# Substitutions in a nanobody against a YhcH/YjgK/YiaL family protein

The starting design was a 124-residue nanobody (VHH) that could not be placed with confidence on its target, a YhcH/YjgK/YiaL family protein from Lentisphaerota. All structures and binding outcomes described here were computed, not measured.

Target sequence: MIFDTLKNGSIYLPVHPEFKHVFRFLSRKDLSKLALGRHEIGRNGTFAIVQEYLTKDESEGFIECHRKYIDVQYVSSGIEKSGITAKSACTEATKYDKEKDFQKLKGRTDFITLNPSVFAIFFPDDGHMPCITAGKRKSKVRKIVFKIPC

Starting nanobody sequence: QVQLQESGGGLVQAGGSLRLSCATSTHKISLLTLAWFRQAPGKEREFVAVLLPGSESTDYANSVKNRFTISRDNAKNTVYLQMNSLKPEDTAVYYCAADDISYYYRKRSSYDNWGQGTQVTVSS

A model of the two together, with the target as the first chain:
């Protein structure tokens, strides 16, 4: 798992060939105007999903992991917290769903706060609990999730 | 697991309007990705509309944009599809769908929960 300021994004370019496309996309001046849903980036199956939602209580959350894709998560507006954990520290809550590239896990998490100054990268061995209310009040969040084939 | 039941289908003239309803078995529908799909005879089930959790953000198939509106009523645990300016090509069985996650919300395979469908027939 990587969690850093957006200004430090170039440090992680050597980690994966597709990360240059991700961080170039994040430098766009029109991020706030992108349509909801899927945007193709690069030529190797990397894409972005633009989402909007209201954050939820931790009691409504669940830990998830992926196998086909690395997630780069960037909150372009609003604030949320994300639970973080190692997949190896969790037990399976559901079977892996190949069509969704998705599995729920049971376990404990620590939390990181996502806002427009930072980003997080979740690899297949990382569990995360996204979309959690970070403060006293629910936040309307605009989030860009990059899916990088691995 | 969420149970879904559609209603409100029927026969309508071209240019007419119809509102579909989908009763859900959960009082937490605001936490779900809620969608409508449709299937014309001999065709694949296709995406119509989605309402994303929390923020009320929506997306529509191009063929129905500006004519159809998805909405929900949290107090009634019901999702709606308002269909205006109906065309004969809108004739299909309409299905309500729900899921916990919003990845790939245009894909049929992204949804674990489906209703039985309701027939909409638009005559010329």
């Amino acid at each position: 798992m990587i969690f850093d300021t957006l200004k430090n994004g170039s440090i992680y370019l050597p980690v994966h060939p597709e990360f240059k496309h991700v961080f170039r996309f994040l430098s766009r001046k029109d991020l706030s105007k992108l349509a909801l849903g899927r945007h193709e980036i690069g030529r190797n199956g990397t894409f972005a999903i633009v989402q909007e939602y209201l954050t939820k209580d931790e009691s409504e959350g669940f830990i998830e992991c992926h196998r086909k894709y690395i997630d780069v998560q960037y909150v372009s507006s609003g604030i949320e917290k994300s639970g973080i954990t190692a997949k190896s520290a969790c037990t399976e809550a559901t079977k892996y769903d190949k069509e969704k590239d998705f599995q729920k896990l049971k376990g404990r998490t620590d939390f990181i706060t996502l806002n427009p100054s930072v980003f997080a990268i979740f690899f297949p061995d990382d569990g995360h609990m996204p979309c959690i209310t970070a403060g006293k009040r629910k936040s309307k969040v605009r989030k860009i999730v990059f899916k990088i084939p691995c | 697991q969420v149970q879904l039941q559609e209603s409100g289908g029927g026969l309508v003239q071209a240019g007419g309007s119809l509102r579909l309803s989908c009763a859900t078995s959960t009082h937490k529908i605001s936490l779900l990705t809620l969608a409508w799909f449709r299937q014309a005879p001999g065709k694949e089930r296709e995406f119509v509309a989605v309402l994303l959790p929390g923020s009320e953000s929506t997306d529509y198939a191009n063929s129905v944009k500006n004519r159809f509106t998805i909405s929900r009523d949290n107090a009634k645990n019901t999702v709606y599809l308002q269909m205006n300016s109906l065309k004969p090509e809108d004739t299909a069985v309409y299905y309500c769908a729900a899921d916990d996650i919003s990845y790939y919300y245009r894909k049929r395979s992204s949804y674990d929960n489906w209703g039985q469908g309701t027939q909409v027939t638009v005559s010329s």

Residues are numbered sequentially along each chain, not by an antibody scheme. Each candidate was made from, and compared with, the best design so far, called the template.

## Y105W

Y105W, in CDR3, was evaluated for its effect on binding, and the prediction was strongly favorable. The previously unplaced nanobody took a defined pose, with W105 against target L36, G37 and I49. The larger indole probably covered this hydrophobic patch better than tyrosine could. This candidate became the template.

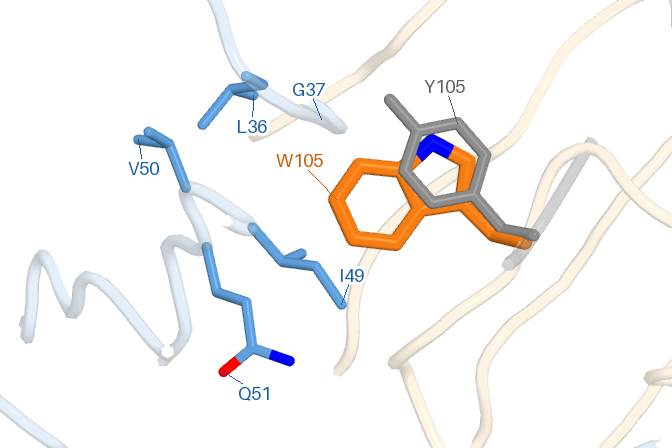
Y105W with target L36, G37, I49, V50 and Q51, showing the old side chain in gray, the new one in orange and target residues in blue. Here and below, any dashes link polar atoms that lie close in one sampled model; the text follows the consensus of the predictions, so the two can differ.

## S30R

Carrying S30R in CDR1, the nanobody was predicted to attach about as firmly as before. Serine had no consistent target contact, whereas arginine formed a salt bridge with target E60 but also approached the positive target K138. Binder K28 lost its own bridge to E60, and binder Y103 lost contact with target V145, so the new bridge seemed only to replace an existing one. The template was unchanged.

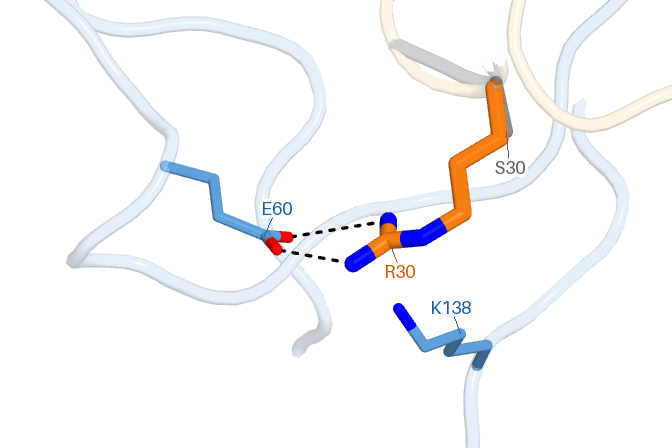
S30R with target E60 and K138.

## D100Q

The candidate with D100Q in CDR3 was a far weaker predicted binder than the template and was discarded. Aspartate had rested against target F62 and formed a salt bridge with target K104. With the longer, neutral glutamine, no reliable pose emerged, suggesting that the charge pair helped to anchor the loop.

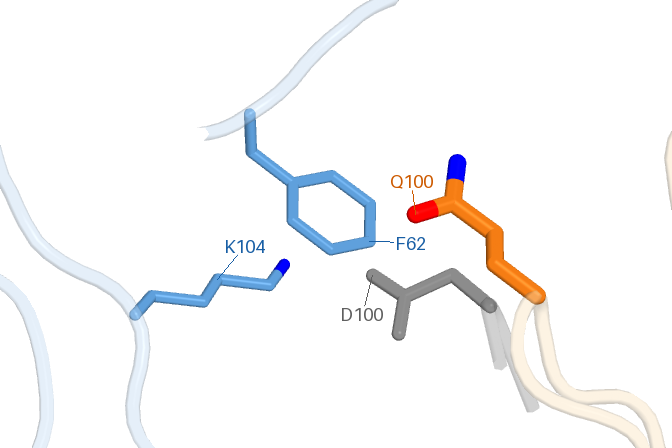
D100Q with target F62 and K104.

## I101S

Against the template, I101S in CDR3 was predicted to give a better binder. Isoleucine had contacted target K100 and F102; serine kept only F102, and binder Y103 lost contact with target Q51. These losses did not explain the gain, although a small polar residue may have been easier to accommodate beside the charged K100. The substitution was carried forward.

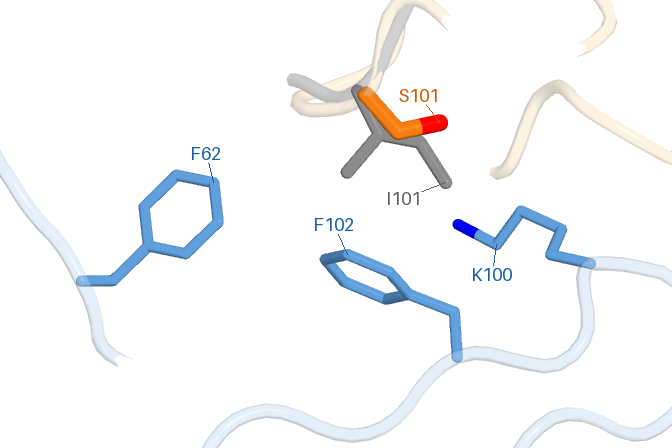
I101S with target F62, K100 and F102.

## L52K

For L52K in CDR2, the computed effect on binding was strongly unfavorable. Leucine had lain against target E52. Lysine could in principle have paired with that glutamate, yet the nanobody no longer had a dependable placement. The shape and nonpolar surface of leucine apparently mattered more than an opposite charge, and leucine was retained.

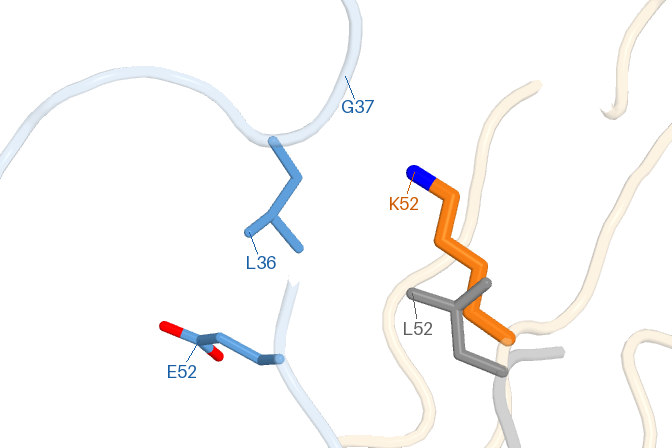
L52K with target L36, G37 and E52.

## G54L

With G54L in CDR2, the nanobody was expected to attach much less firmly. Glycine had only grazed target L54. Leucine made fuller contact there, and binder S55 gained a hydrogen bond to the backbone of target E52. However, the backbone hydrogen bond between binder P53 and target L54 disappeared, as did the bond from binder S57 to target E52 and the contact of binder D100 with target F62. The added bulk probably displaced the loop, and the candidate was dropped.

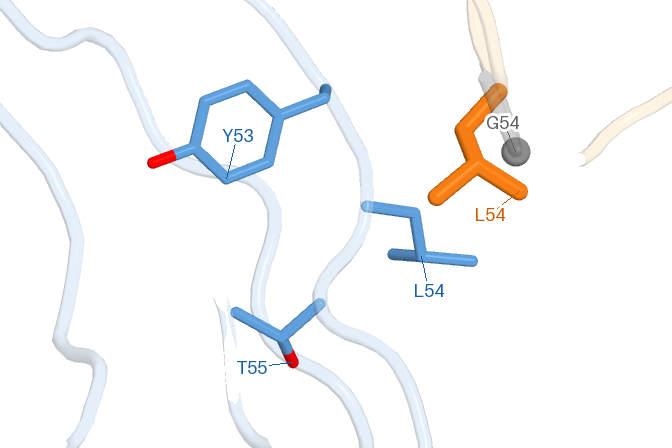
G54L with target Y53, L54 and T55.

## S110Y

S110Y in CDR3 yielded a weaker predicted binder than the template. Serine had scarcely reached target K100, while tyrosine lay against it and bonded to it through the binder backbone. Binder W105 meanwhile lost contact with target I49, a cost at the hydrophobic patch that may have outweighed the local gain. Serine was kept.

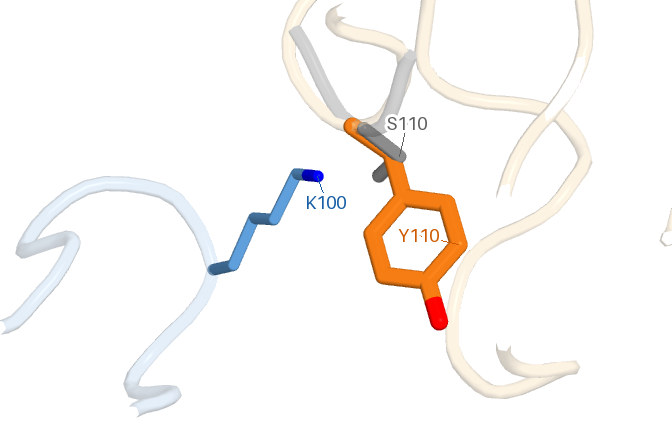
S110Y with target K100.

## D100G

Relative to the template, D100G was predicted to leave a far poorer binder. Removing the side chain that had met target F62 and paired with target K104 left the pose undefined, and the candidate was rejected. Because glutamine had fared similarly, loss of the negative charge was the likeliest shared cause.

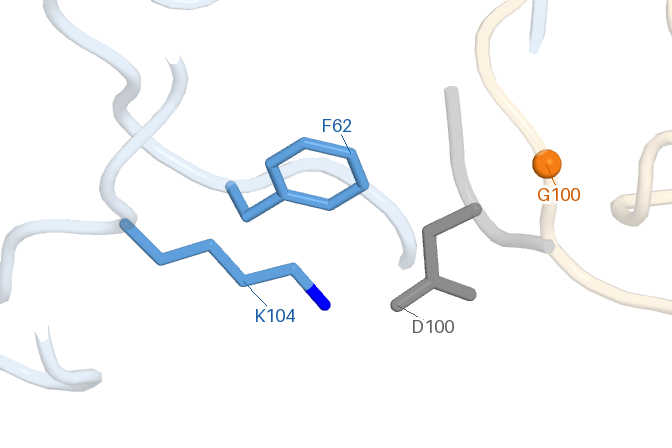
D100G laid onto the earlier design's pose, with target F62 and K104.

## S55N

S55N in CDR2 was assessed, and its modelled effect on binding was strongly unfavorable. Serine had fitted against target Y53, whereas asparagine only brushed target Y53, L54 and K140. Binder P53 lost its backbone bond to target L54, and binder Y103 lost contact with target V145. Even this modest enlargement appeared to unseat CDR2, and it was not adopted.

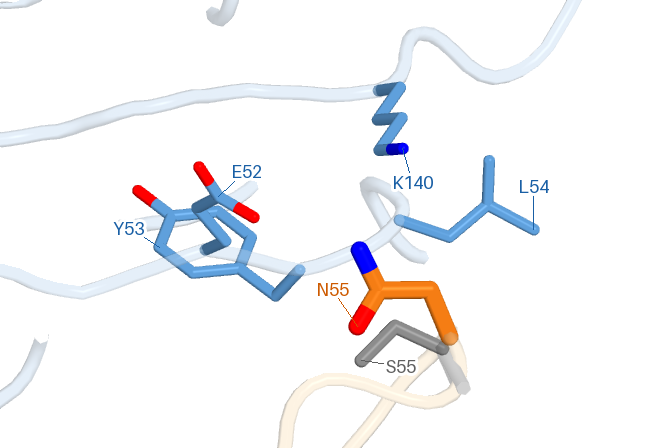
S55N with target E52, Y53, L54 and K140.

## T58L

Carrying T58L in CDR2, the nanobody was predicted to hold the target much less firmly. Both residues made only marginal contact with target L36, but the neighboring interactions of binder P53, S55 and S57 with target L54, Y53 and E52, respectively, were lost. The beta-branched threonine may have supported the loop's conformation, and it stayed in the template.

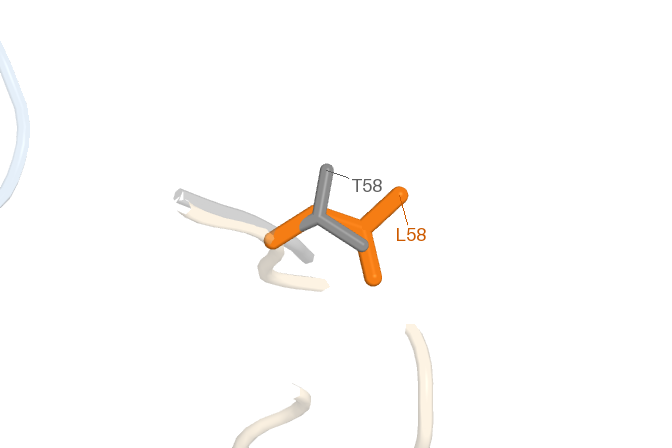
T58L, with no target residue close enough to be drawn.

## S55L

The S55L candidate was a weaker predicted binder than the template and was set aside. Leucine extended the contact from target Y53 alone to E52, L54 and K140 as well, but the backbone of binder S102 lost its hydrogen bond to target Q51. The penalty was smaller than with asparagine, though both results suggested that a larger residue here disturbed hydrogen bonds elsewhere.

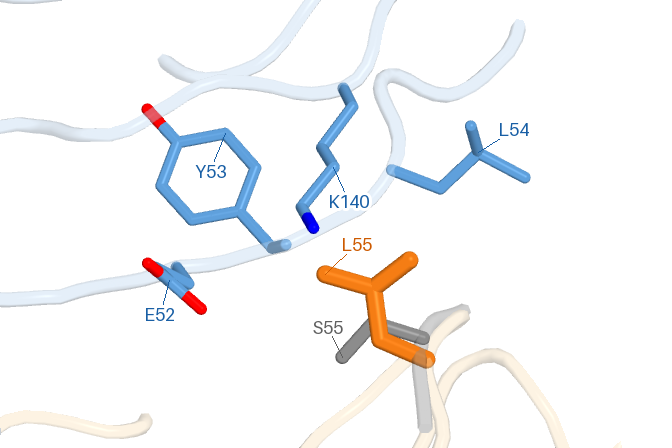
S55L with target E52, Y53, L54 and K140.

## S102M

Compared with the template, S102M in CDR3 was predicted to improve binding. Methionine preserved the hydrogen bond from the binder backbone to target Q51 and added contact with target Y53, although binder Y103 lost contact with target V145. A longer nonpolar side chain reaching the aromatic residue plausibly accounted for the gain. This candidate became the template.

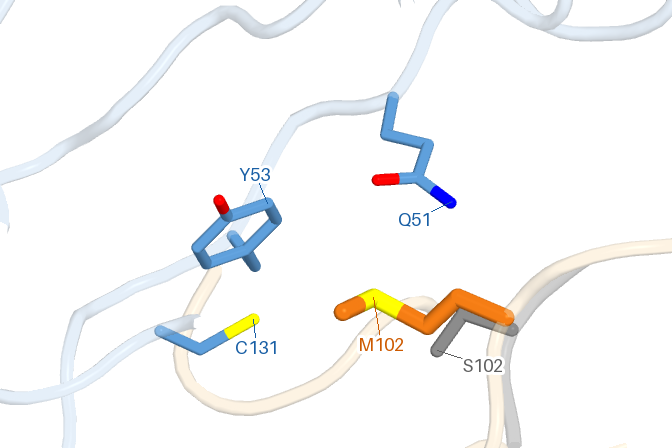
S102M with target Q51, Y53 and C131.

## D99N

When D99N in CDR3 was evaluated, the predicted effect on binding was neutral. The salt bridge with target K100 gave way to a glancing contact, and binder Y104 lost contact with target I49. In possible compensation, binder M102 settled against target Q51, and binder D112 no longer lay near the similarly charged target D97. The template kept aspartate.

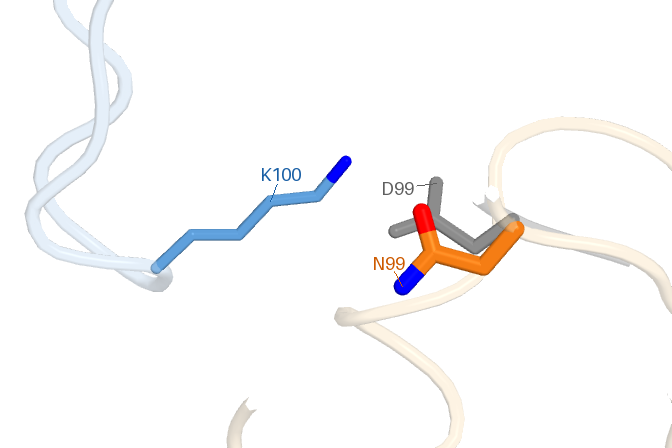
D99N with target K100.

## M102I

With M102I, the nanobody was expected to attach with about equal firmness. Isoleucine retained the backbone bond to target Q51 and the contact with target Y53, and also leaned against Q51. Either nonpolar side chain thus seemed sufficient to engage Y53. Methionine remained.

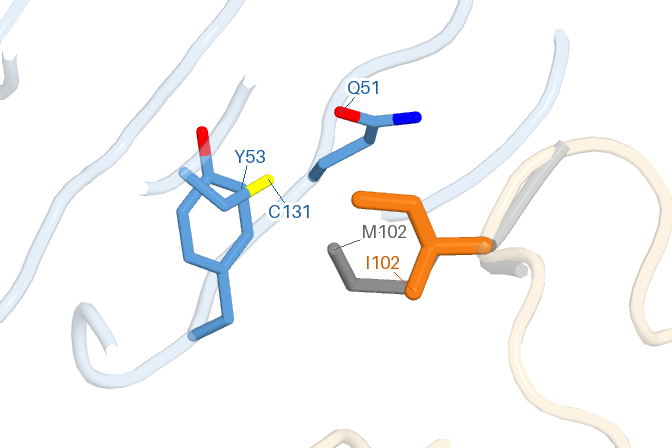
M102I with target Q51, Y53 and C131.

## L52Y

L52Y produced a far weaker predicted binder than the template and was discarded. Tyrosine contacted target L36 instead of target E52. Binder M102 gained contact with target C131, but binder K28 no longer rested against target E60, and binder Y104 lost target F47 and I49. The ring probably shifted the interface, which, together with the lysine result, pointed to a site fitted to leucine's size and shape.

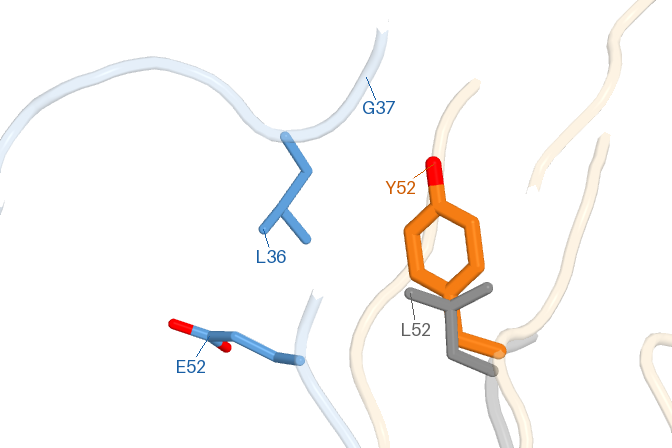
L52Y with target L36, G37 and E52.

## S110H

Against the template, S110H was predicted to leave binding essentially unchanged. As with tyrosine, a faint contact with target K100 became a hydrogen bond from the binder backbone. Binder M102 gained contact with target Q51, while binder Y104 and S109 lost target I49 and E99, respectively. Binder W105 kept its contact with I49, which may explain why histidine was tolerated better than tyrosine. The substitution was not carried forward.

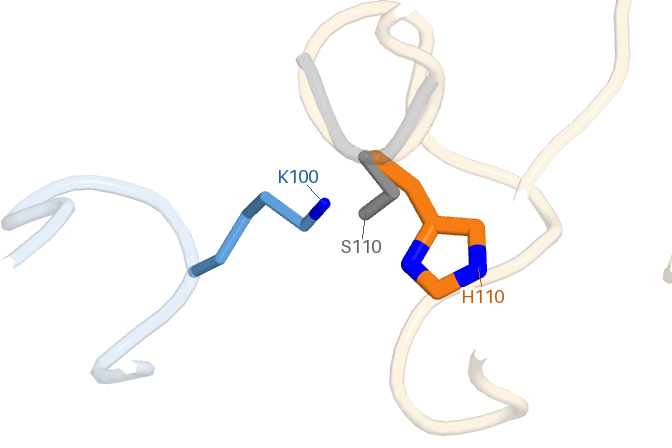
S110H with target K100.

## K28R

For K28R in CDR1, the computed effect on binding was neutral. Arginine reproduced both the close contact and the salt bridge that lysine had made with target E60, suggesting that either positive side chain served. The template kept lysine.

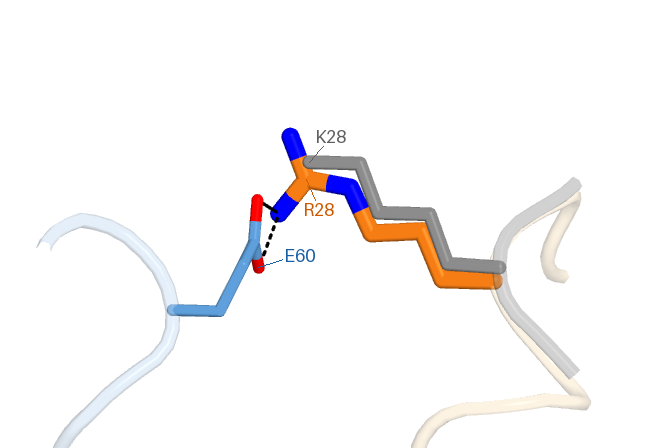
K28R with target E60.

## Y105W+I101S+S102M

The best design overall carried Y105W+I101S+S102M, all in CDR3. It was predicted to bind far better than the starting nanobody, and its interface was modelled with confidence.

Final nanobody sequence: QVQLQESGGGLVQAGGSLRLSCATSTHKISLLTLAWFRQAPGKEREFVAVLLPGSESTDYANSVKNRFTISRDNAKNTVYLQMNSLKPEDTAVYYCAADDSMYYWRKRSSYDNWGQGTQVTVSS

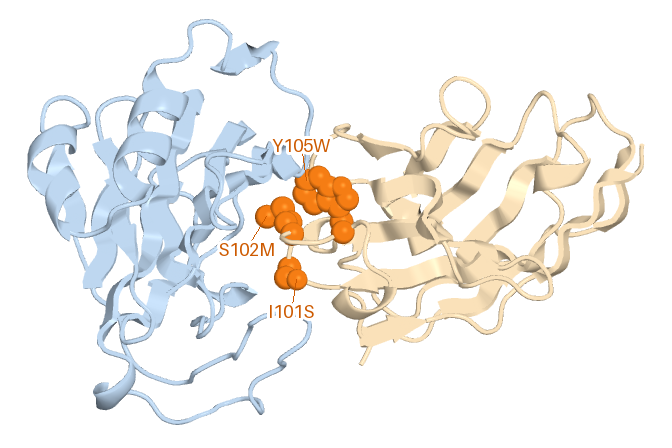
The final complex, with the target in pale blue, the binder in pale orange and the side chains of Y105W+I101S+S102M as orange spheres.

## What the predictions favored

The predictions favored an aromatic CDR3 core around target I49. Tryptophan at binder position 105, which also covered target L36 and G37, gave the largest gain. Binder Y104 reached target F47 and K100, while binder Y103 met target H66, F102 and K147 and hydrogen-bonded to E64; neither tyrosine was varied. Beside this core, serine was preferred to isoleucine at 101, and a nonpolar residue able to reach target Y53 was preferred at 102.

The binder's charges mattered unequally. Aspartate at 100, facing target K104, tolerated neither replacement, whereas the charge at 99 was dispensable, perhaps because binder D112 also paired with target K100. Lysine or arginine at 28 suited target E60, and a further positive charge at 30 added no clear benefit.

In CDR2, the predictions favored keeping leucine at 52, glycine at 54, serine at 55 and threonine at 58, which appeared to hold the loop and its hydrogen bonds along target E52 to L54. They argued against larger side chains at those positions and against tyrosine at 110, where any local contact gained came at the expense of established interactions.